# Side-chain changes in a minibinder against a DUF4426 protein

The target was a DUF4426 domain-containing protein from Pasteurellaceae, possibly represented by just one domain.

Target sequence: MKKLIPIAFLAFSSLVSANSEEQIKLAIQEQKPMAVIRVFDTSVKPYKVIEGNKLSRSKPRQVCLHVLNVPVQEQNLFAQYVRAPGPIEVNVPNAKVQMEDNKKNFLIVFDMMKTEIRDNTPTQCWTFGKQDPIGTYKLDAQFNDIVFKNIEFKLLK

Starting minibinder sequence: MTDDEEFEELLARVSNPKKREIFRAIREIAREQGMSEEEIREKMREAVEASLEGLGPFVLLFFARTASQALEFLEALRRKFPMEDLFGDDQ

Backbone model:
């Protein structure tokens, strides 16, 4: 006899590469689990959103992955599988990192307490330096039992 | 249907015999770590579905509640399988 599992904790979603603020507003309105990319100018406060999913490694920028419309528990697992365009060194405090032998693909896993999650929106941000490879970074993410595919951003000179 | 028969029926959805071998190892490691058969069955279904969607690296994470558990599970599997077999490249 097979048990029916109440849904929808295993969800697969497509992420639009351009990640416009309009698309983010629609995602929030739809109340379906989604992963979105935002790029920020960190030279000003509060940080200013830059449209799209591209950032220069030589300007004060960060890229953030936001997970929208997901249940947040007291303790949560947030993971990302990243495929970099070239060999990369990863320094992510408070995460467990497993690098593949090619030095390009790696798994990052966070324990996230609910108190660390602002506005019920799990978020992970990266900054880059001149040593980081230029090109497209492709990500898949998981928050608890919900998986998000085809996330990407592009690192420019 | 027995738990073993349910598991093999689920595993039949996986066409790659190397991936099937990995799933059998995951089941044994989960038992060694004290998961109940009911919990293993539920998590295994989720993990197989993720694998069929090309999300091999996330298969292990369905069996963990913390990052430390996830990496311990991964280390147990690495004793049996090389990393490239576990992570599968889906682009």
């Amino acid at each position: 006899m097979k048990k029916l599992i109440p849904i929808a904790f295993l969800a697969f979603s497509s992420l639009v590469s351009a990640n416009s603020e309009e698309q983010i507003k629609l995602a929030i309105q739809e109340q379906k689990p989604m992963a979105v990319i935002r790029v920020f100018d960190t030279s000003v406060k509060p940080y200013k959103v830059i449209e799209g999913n591209k950032l220069s490694r030589s300007k004060p920028r960060q890229v953030c992955l936001h997970v929208l419309n997901v249940p947040v528990q007291e303790q949560n697992l947030f993971a990302q599988y990243v495929r970099a365009p070239g060999p990369i060194e990863v320094n992510v405090p408070n995460a467990k990192v497993q690098m593949e032998d090619n030095k390009k693909n790696f798994l990052i896993v966070f324990d996230m307490m609910k108190t660390e999650i602002r506005d019920n929106t799990p978020t992970q941000c990266w900054t880059f330096g001149k040593q980081d490879p230029i090109g497209t970074y492709k990500l898949d993410a998981q928050f608890n039992d919900i998986v998000f595919k085809n996330i990407e951003f592009k690192l420019l000179k | 249907m027995t738990d073993d028969e349910e598991f093999e029926e689920l595993l039949a959805r996986v066409s790659n015999p190397k991936k099937r071998e990995i799933f059998r190892a995951i089941r044994e490691i989960a038992r060694e770590q004290g998961m109940s058969e009911e919990e293993i069955r539920e998590k295994m279904r989720e993990a197989v579905e993720a694998s069929l969607e090309g999300l091999g690296p996330f298969v292990l994470l369905f069996f963990a509640r913390t990052a430390s558990q996830a990496l311990e599970f991964l280390e147990a599997l690495r004793r049996k399988f090389p990393m490239e077999d576990l992570f599968g490249d889906d682009q």

Binding was never measured; every structure and outcome here is a computed prediction.

## Design 1: positions 64 and 67

With tryptophan in place of the binder's Ala64 and glutamate in place of Ala67, the predicted interface was far less stable. Ala64 had only grazed target Leu77, but Ala67 had nestled against target Lys96 and Val109, its backbone hydrogen-bonded to target Asp111. The altered binder could not be placed reliably. Crowding was a possible cause, though either change could have been responsible. The starting sequence remained the parent, the best design so far.

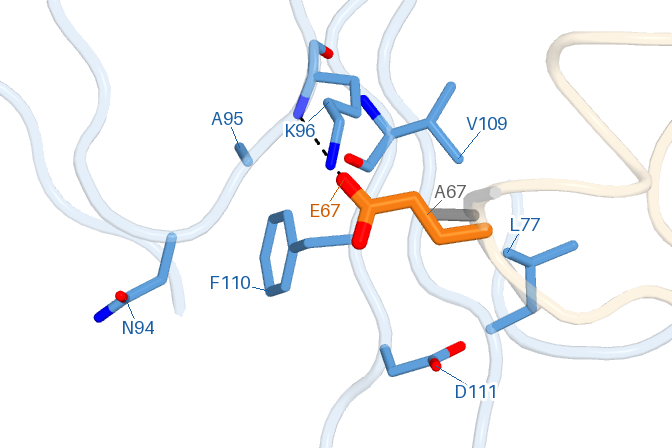
Glutamate in place of Ala67 near target Lys96, Val109 and Asp111, with the old side chain gray, the new one orange and target residues blue. In every panel, a dashed line is a polar contact in that particular model; only those that persist from model to model count as bonds in the text.

## Design 2: positions 53, 55 and 90

Aspartate in place of Glu53, glutamate in place of Leu55 and glutamate in place of Asp90 together appeared inconsequential for predicted binding. Position 53, in helix 3, lost target Phe12. Loop position 55 kept target Val147 but lost Phe12 and Lys149, while position 90 had no lasting contact in either form. The binder shifted and its Arg78 met target Gln98, perhaps offsetting the losses. The parent was kept.

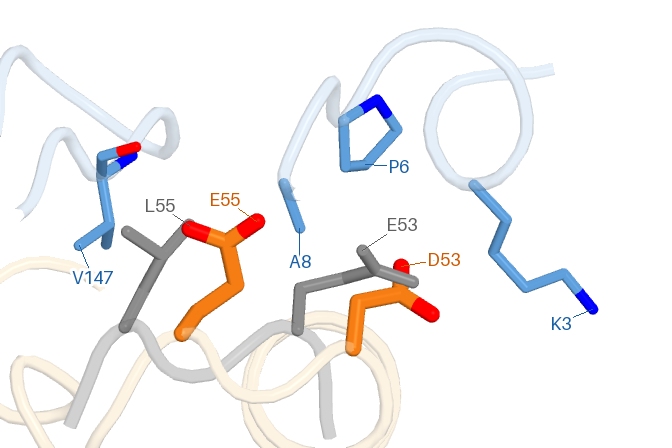
Glutamate in place of Leu55 and aspartate in place of Glu53, with target Ala8 and Val147 and the old binder overlaid on the new pose.

## Design 3: position 71

With methionine in place of Leu71, the model suggested that the binder might well bind more avidly. From helix 5, leucine had rested against target Lys96; methionine kept that contact and also reached target Gln98, as did binder Arg78. A longer, unbranched side chain probably followed this target strand more easily. This design became the parent.

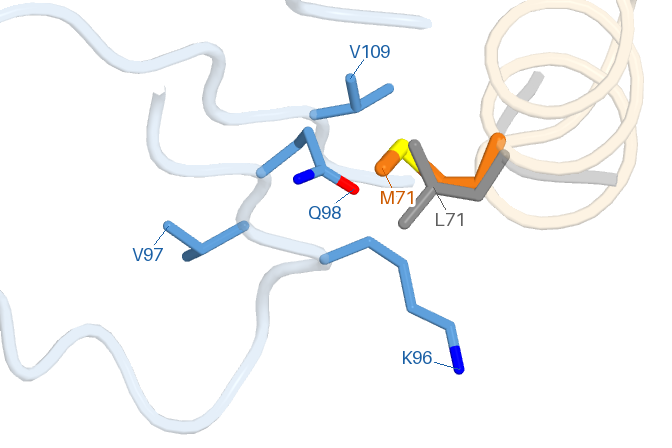
Methionine in place of Leu71 beside target Lys96, Gln98 and Val109.

## Design 4: positions 53 and 62

The modelled interface was plausibly less stable with phenylalanine in place of Glu53 and valine in place of Phe62. Phe62, in helix 4, had lain against target Gln142 and Asp145, and the shorter valine held neither. Position 53 went from no persistent contact to merely brushing target Leu10. Lost reach at 62 seemed the likelier cause, but was not tested separately. Neither change was kept.

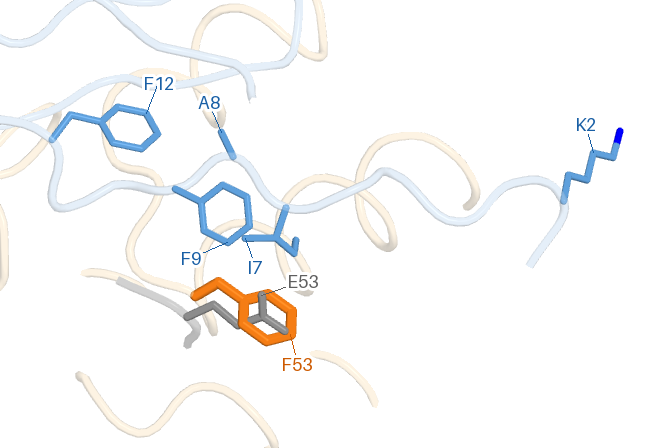
Phenylalanine in place of Glu53, with target Ala8, Phe9 and Phe12.

## Design 5: positions 67 and 78

Proline in place of Ala67 and asparagine in place of Arg78 appeared severely detrimental to predicted binding. In the parent, these helix 5 residues had hydrogen-bonded to target Asp111 and Gln98, respectively; now no dependable arrangement emerged. Proline lacks a backbone amide hydrogen and asparagine is much shorter than arginine, so either could have removed an anchor. The parent stayed.

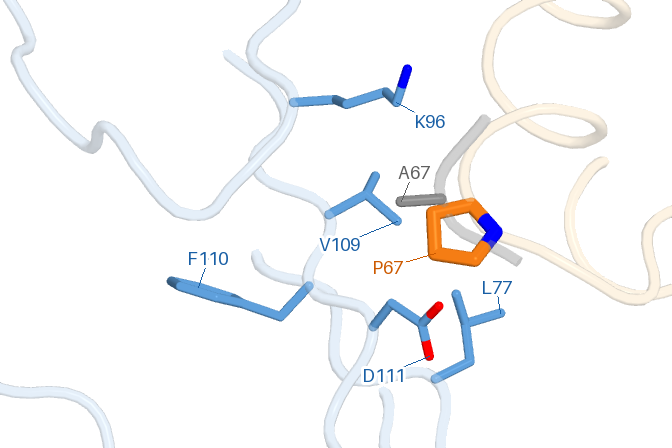
Proline in place of Ala67 near target Lys96, Val109 and Asp111.

## Design 6: positions 55 and 89

With glutamate in place of Leu55 and serine in place of Asp89, the binder was expected to bind much as before. Position 55 traded packing against target Ala11, Phe12 and Val147 for a backbone hydrogen bond to target Lys149. Loop position 89 lost salt bridges to target Arg83 and Lys149, but also escaped the like charge of target Asp140. Gains and losses may have cancelled, and the parent was retained.

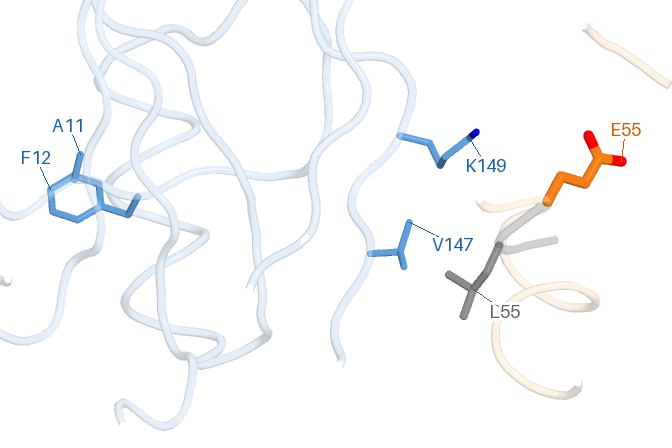
Glutamate in place of Leu55, with target Ala11, Phe12, Val147 and Lys149.

## Design 7: position 89

With tryptophan in place of Asp89, the computed interface was plausibly as stable as before. Tryptophan found no steady partner, and the salt bridges to target Arg83 and Lys149 disappeared again. They apparently added little overall, as is common when charged groups must give up water to pair. The change was not carried forward.

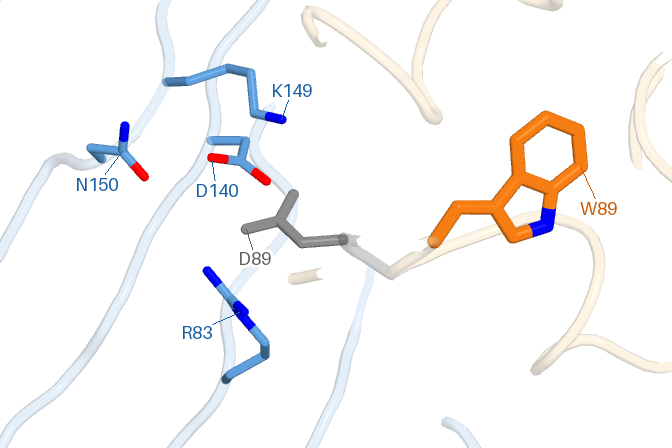
Tryptophan in place of Asp89, with target Arg83, Asp140 and Lys149.

## Design 8: positions 55 and 83

Glutamate in place of Leu55 and leucine in place of Met83 appeared to make little difference to predicted binding. Of its former partners, position 55 kept only target Val147. In helix 6, Leu83 preserved methionine's contacts with target Tyr81 and Glu100 and added Gln98, suggesting that either hydrophobic side chain could serve. The parent was unchanged.

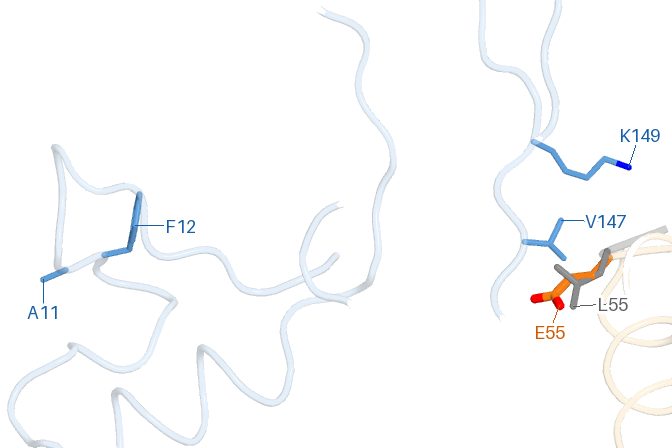
Glutamate in place of Leu55, shown with target Phe12 and Val147.

## Design 9: positions 50, 61 and 67

With valine in place of Ala50, asparagine in place of Leu61 and leucine in place of Ala67, the binder was predicted to bind far less avidly. Ala50, in helix 3, had made no regular contact, whereas Leu61, in helix 4, had leaned on target Gln142. No convincing complex formed. Extra bulk beside target Lys96 and Val109 again cast suspicion on position 67, although the other changes could also have mattered. All three were dropped.

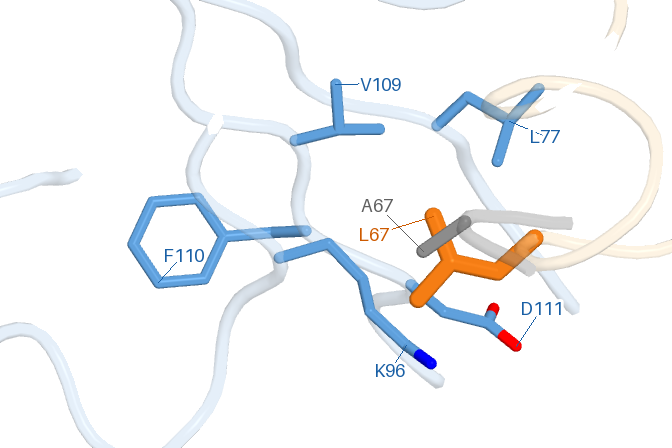
Leucine in place of Ala67 near target Lys96, Val109 and Asp111.

## Design 10: positions 55, 67 and 84

The predicted interface was plausibly less stable with tyrosine in place of Leu55, glutamine in place of Ala67 and tyrosine in place of Glu84. Gln67 kept alanine's contacts and added hydrogen bonds to the target backbone at Asn94 and Val109, so a larger residue could fit. However, Tyr55 exchanged target Ala11 and Phe12 for Lys149, and Tyr84, in helix 6, lost a backbone hydrogen bond to target Glu100. Binder Arg78 also stopped packing against target Gln98. No single change could be blamed, and the parent stayed.

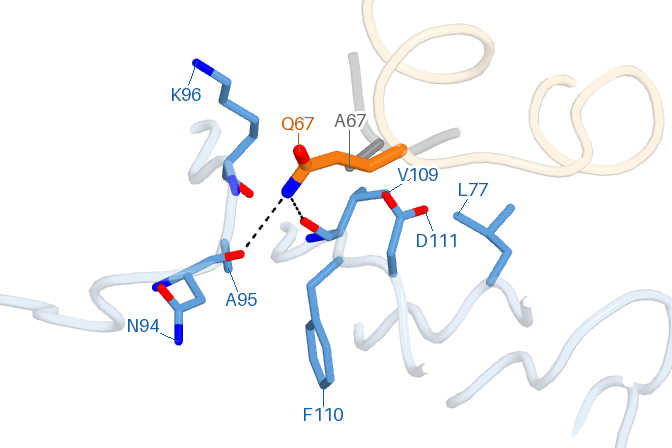
Glutamine in place of Ala67 among target Asn94, Lys96, Val109 and Asp111.

## Design 11: position 62

Tyrosine in place of Phe62 appeared neutral for modelled binding. Packing against target Gln142 and Asp145 gave way to a hydrogen bond with the backbone of that aspartate. The added hydroxyl seemed to buy about as much as it cost, and the change was not adopted.

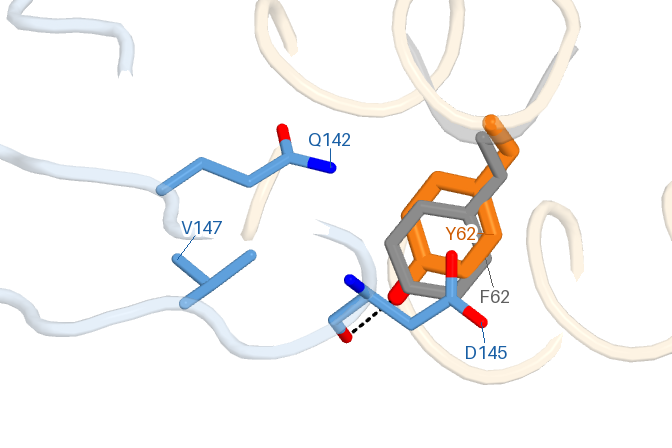
Tyrosine in place of Phe62 near target Gln142, Asp145 and Val147.

## Design 12: positions 78, 87 and 89

With glutamate in place of Arg78, asparagine in place of Phe87 and glutamate in place of Asp89, the prediction pointed to less avid binding. Glu78 still hydrogen-bonded to target Gln98 but no longer lay against it. In helix 6, Phe87 had covered target Tyr81 and Leu107, whereas Asn87 hydrogen-bonded to target Tyr81 and Glu100. Position 89 lost its salt bridges, a loss tolerated earlier. The new polar contacts probably failed to repay the lost packing. The parent was kept.

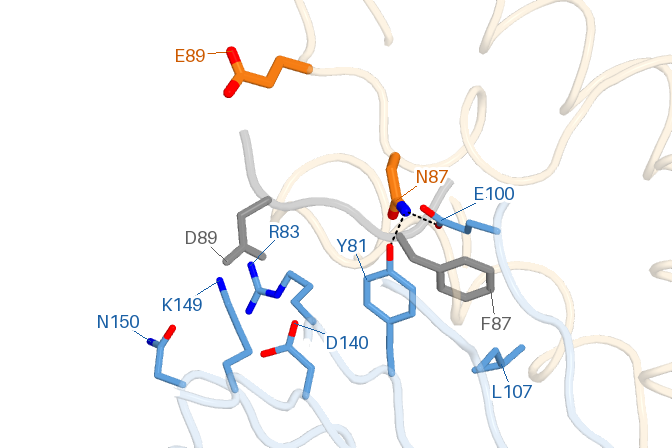
Asparagine in place of Phe87 and glutamate in place of Asp89, with target Tyr81, Arg83, Glu100 and Leu107.

## Design 13: positions 58 and 65

With threonine in place of Phe58 and asparagine in place of Arg65, the computed interface was plausibly more stable. Phe58, in helix 4, had spanned target Asp140, Ala141, Gln142 and Val147. The smaller threonine touched target Ala79 and Gln142, hydrogen-bonding to the latter, and the binder shifted, bringing its Pro57 onto target Tyr81 and Leu107. Loop position 65 only skimmed the target before and after. The new seating may have explained the gain, though neither change was isolated. This design became the parent.

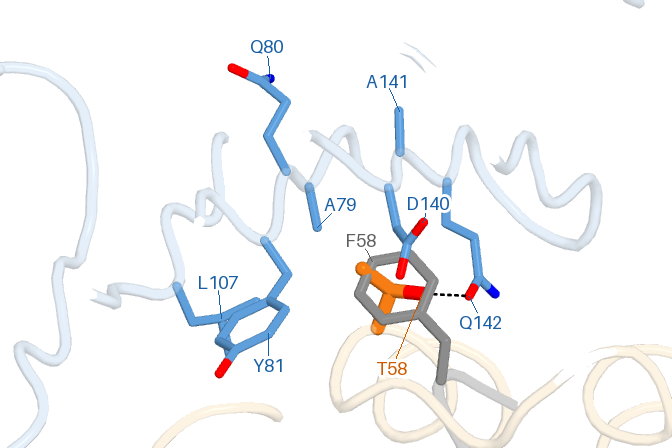
Threonine in place of Phe58, with target Ala79, Tyr81 and Gln142.

## Design 14: position 66

Valine in place of Thr66 appeared strongly detrimental to predicted binding. Both residues made only glancing contact with target Leu77 and Asp111, which did not explain so large an effect. The binder moved, however, and its Thr58 left target Ala79. Valine has a methyl where threonine has a hydroxyl, and that hydroxyl may have organized the loop leading into helix 5. The parent kept its threonine.

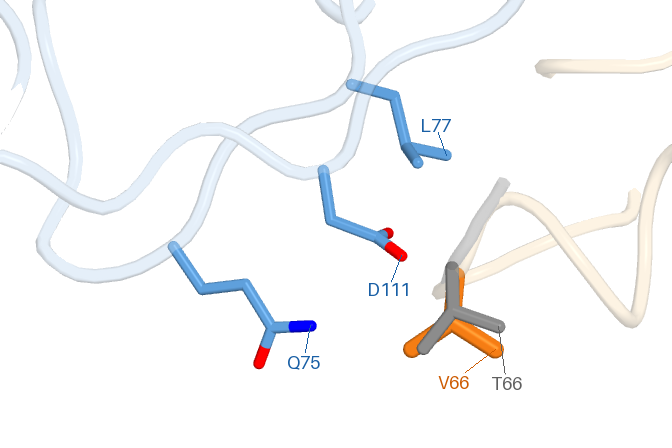
Valine in place of Thr66 near target Gln75, Leu77 and Asp111, with the old binder overlaid on the new pose.

## Design 15: positions 43, 62 and 65

With arginine in place of Lys43, glutamine in place of Phe62 and arginine in place of Asn65, the binder was expected to bind much less avidly. Position 43, in helix 3, lost its salt bridge to target Asp145. Phe62 had pressed against target Gln142, Asp145 and Val147, whereas glutamine scarcely reached the first two. Position 65 remained peripheral. Binder Thr58 and Leu61 both lost target Ala79, suggesting that helix 4 had loosened. The parent stayed.

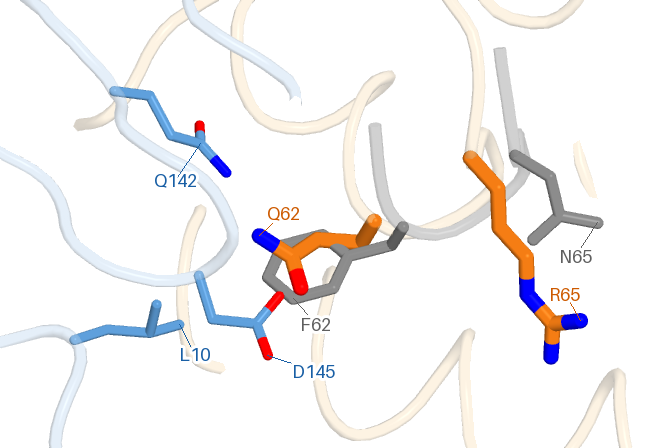
Glutamine in place of Phe62 and arginine in place of Asn65, with target Leu10, Gln142 and Asp145 and the old binder overlaid on the new pose.

## Design 16: position 62

With only glutamine in place of Phe62, the modelled interface was far less stable. The ring's packing again dwindled to faint contact with target Gln142 and Asp145. The binder shifted, its Pro57 leaving target Leu107 and its Thr58 leaving target Ala79. This change alone thus sufficed for a large loss, probably because this parent relied on the ring to seat helix 4. It was not kept.

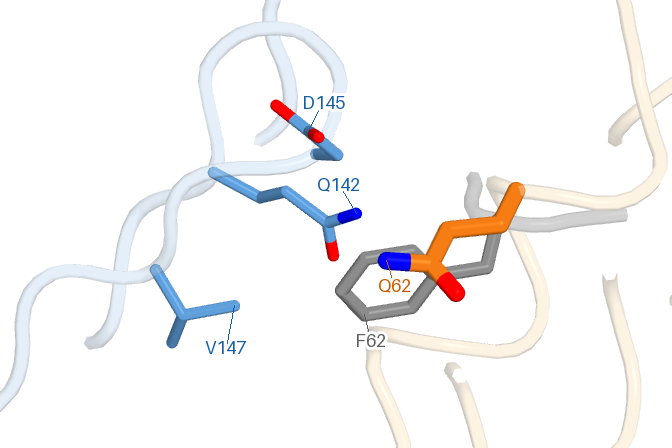
Glutamine in place of Phe62 near target Gln142, Asp145 and Val147.

## Design 17: positions 43, 58 and 62

Arginine in place of Lys43, phenylalanine in place of Thr58 and glutamine in place of Phe62 together appeared beneficial to predicted binding. Where threonine had touched target Ala79 and Gln142, Phe58 spread across target Gln80, Tyr81, Leu107, Asp140, Ala141 and Gln142. Gln62 now rested on target Leu10 and took over hydrogen bonding to target Gln142. Arg43 lost the salt bridge to target Asp145, while binder Glu53 gained one to target Lys149.

Glutamine at 62 had fared badly twice alongside Thr58, so the ring at 58 probably supplied the support it needed, although no single-change comparison established this. All three changes were kept.

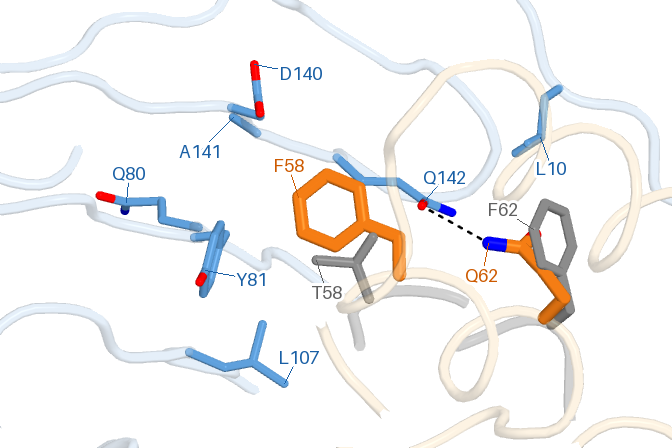
Phenylalanine in place of Thr58 and glutamine in place of Phe62, with target Leu10, Tyr81, Leu107 and Gln142 and the old binder overlaid on the new pose.

## What the predictions favored

Design 17 ranked highest, far above the start, with a confidently predicted interface. It differed from the starting binder by Arg43, Gln62, Asn65 and Met71.

Final sequence: MTDDEEFEELLARVSNPKKREIFRAIREIAREQGMSEEEIRERMREAVEASLEGLGPFVLLQFANTASQAMEFLEALRRKFPMEDLFGDDQ

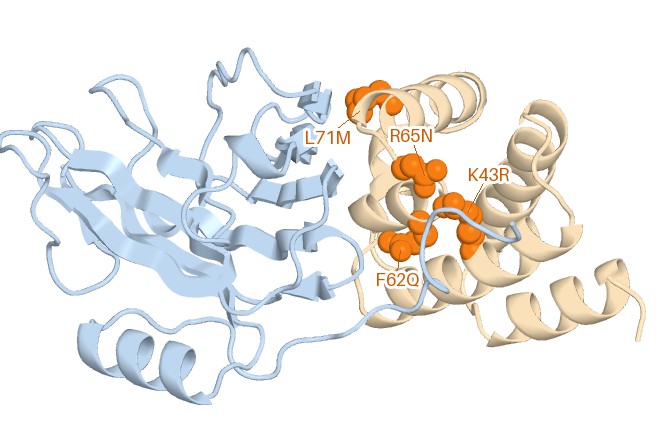
The final complex, with the target pale blue, the binder pale orange and side chains that differ from the start as orange spheres.

The predictions favored broad packing across the target's strands, supported by hydrogen bonds. In binder helix 4, Pro57, Phe58 and Leu61 covered the patch around target Ala79, Tyr81 and Gln142. Positions 58 and 62 were best chosen together: a ring at one and a polar partner for target Gln142 at the other did well, while threonine with glutamine did very poorly.

Around helix 5, the favored binder residues were hydroxyl-bearing Thr66, small Ala67 against target Lys96 and Val109, flexible Met71, and long Arg78 beside target Gln98. In helix 6, they were methionine or leucine at 83 and aromatic Phe87 over target Tyr81 and Leu107. Binder positions 55 and 89 seemed more forgiving.

The predictions argued against valine at 66 and against giving up both rings at 58 and 62. More tentatively, since these changes never came alone, they also disfavored replacing Ala67 or trading the packing at 78 and 87 for shorter polar side chains.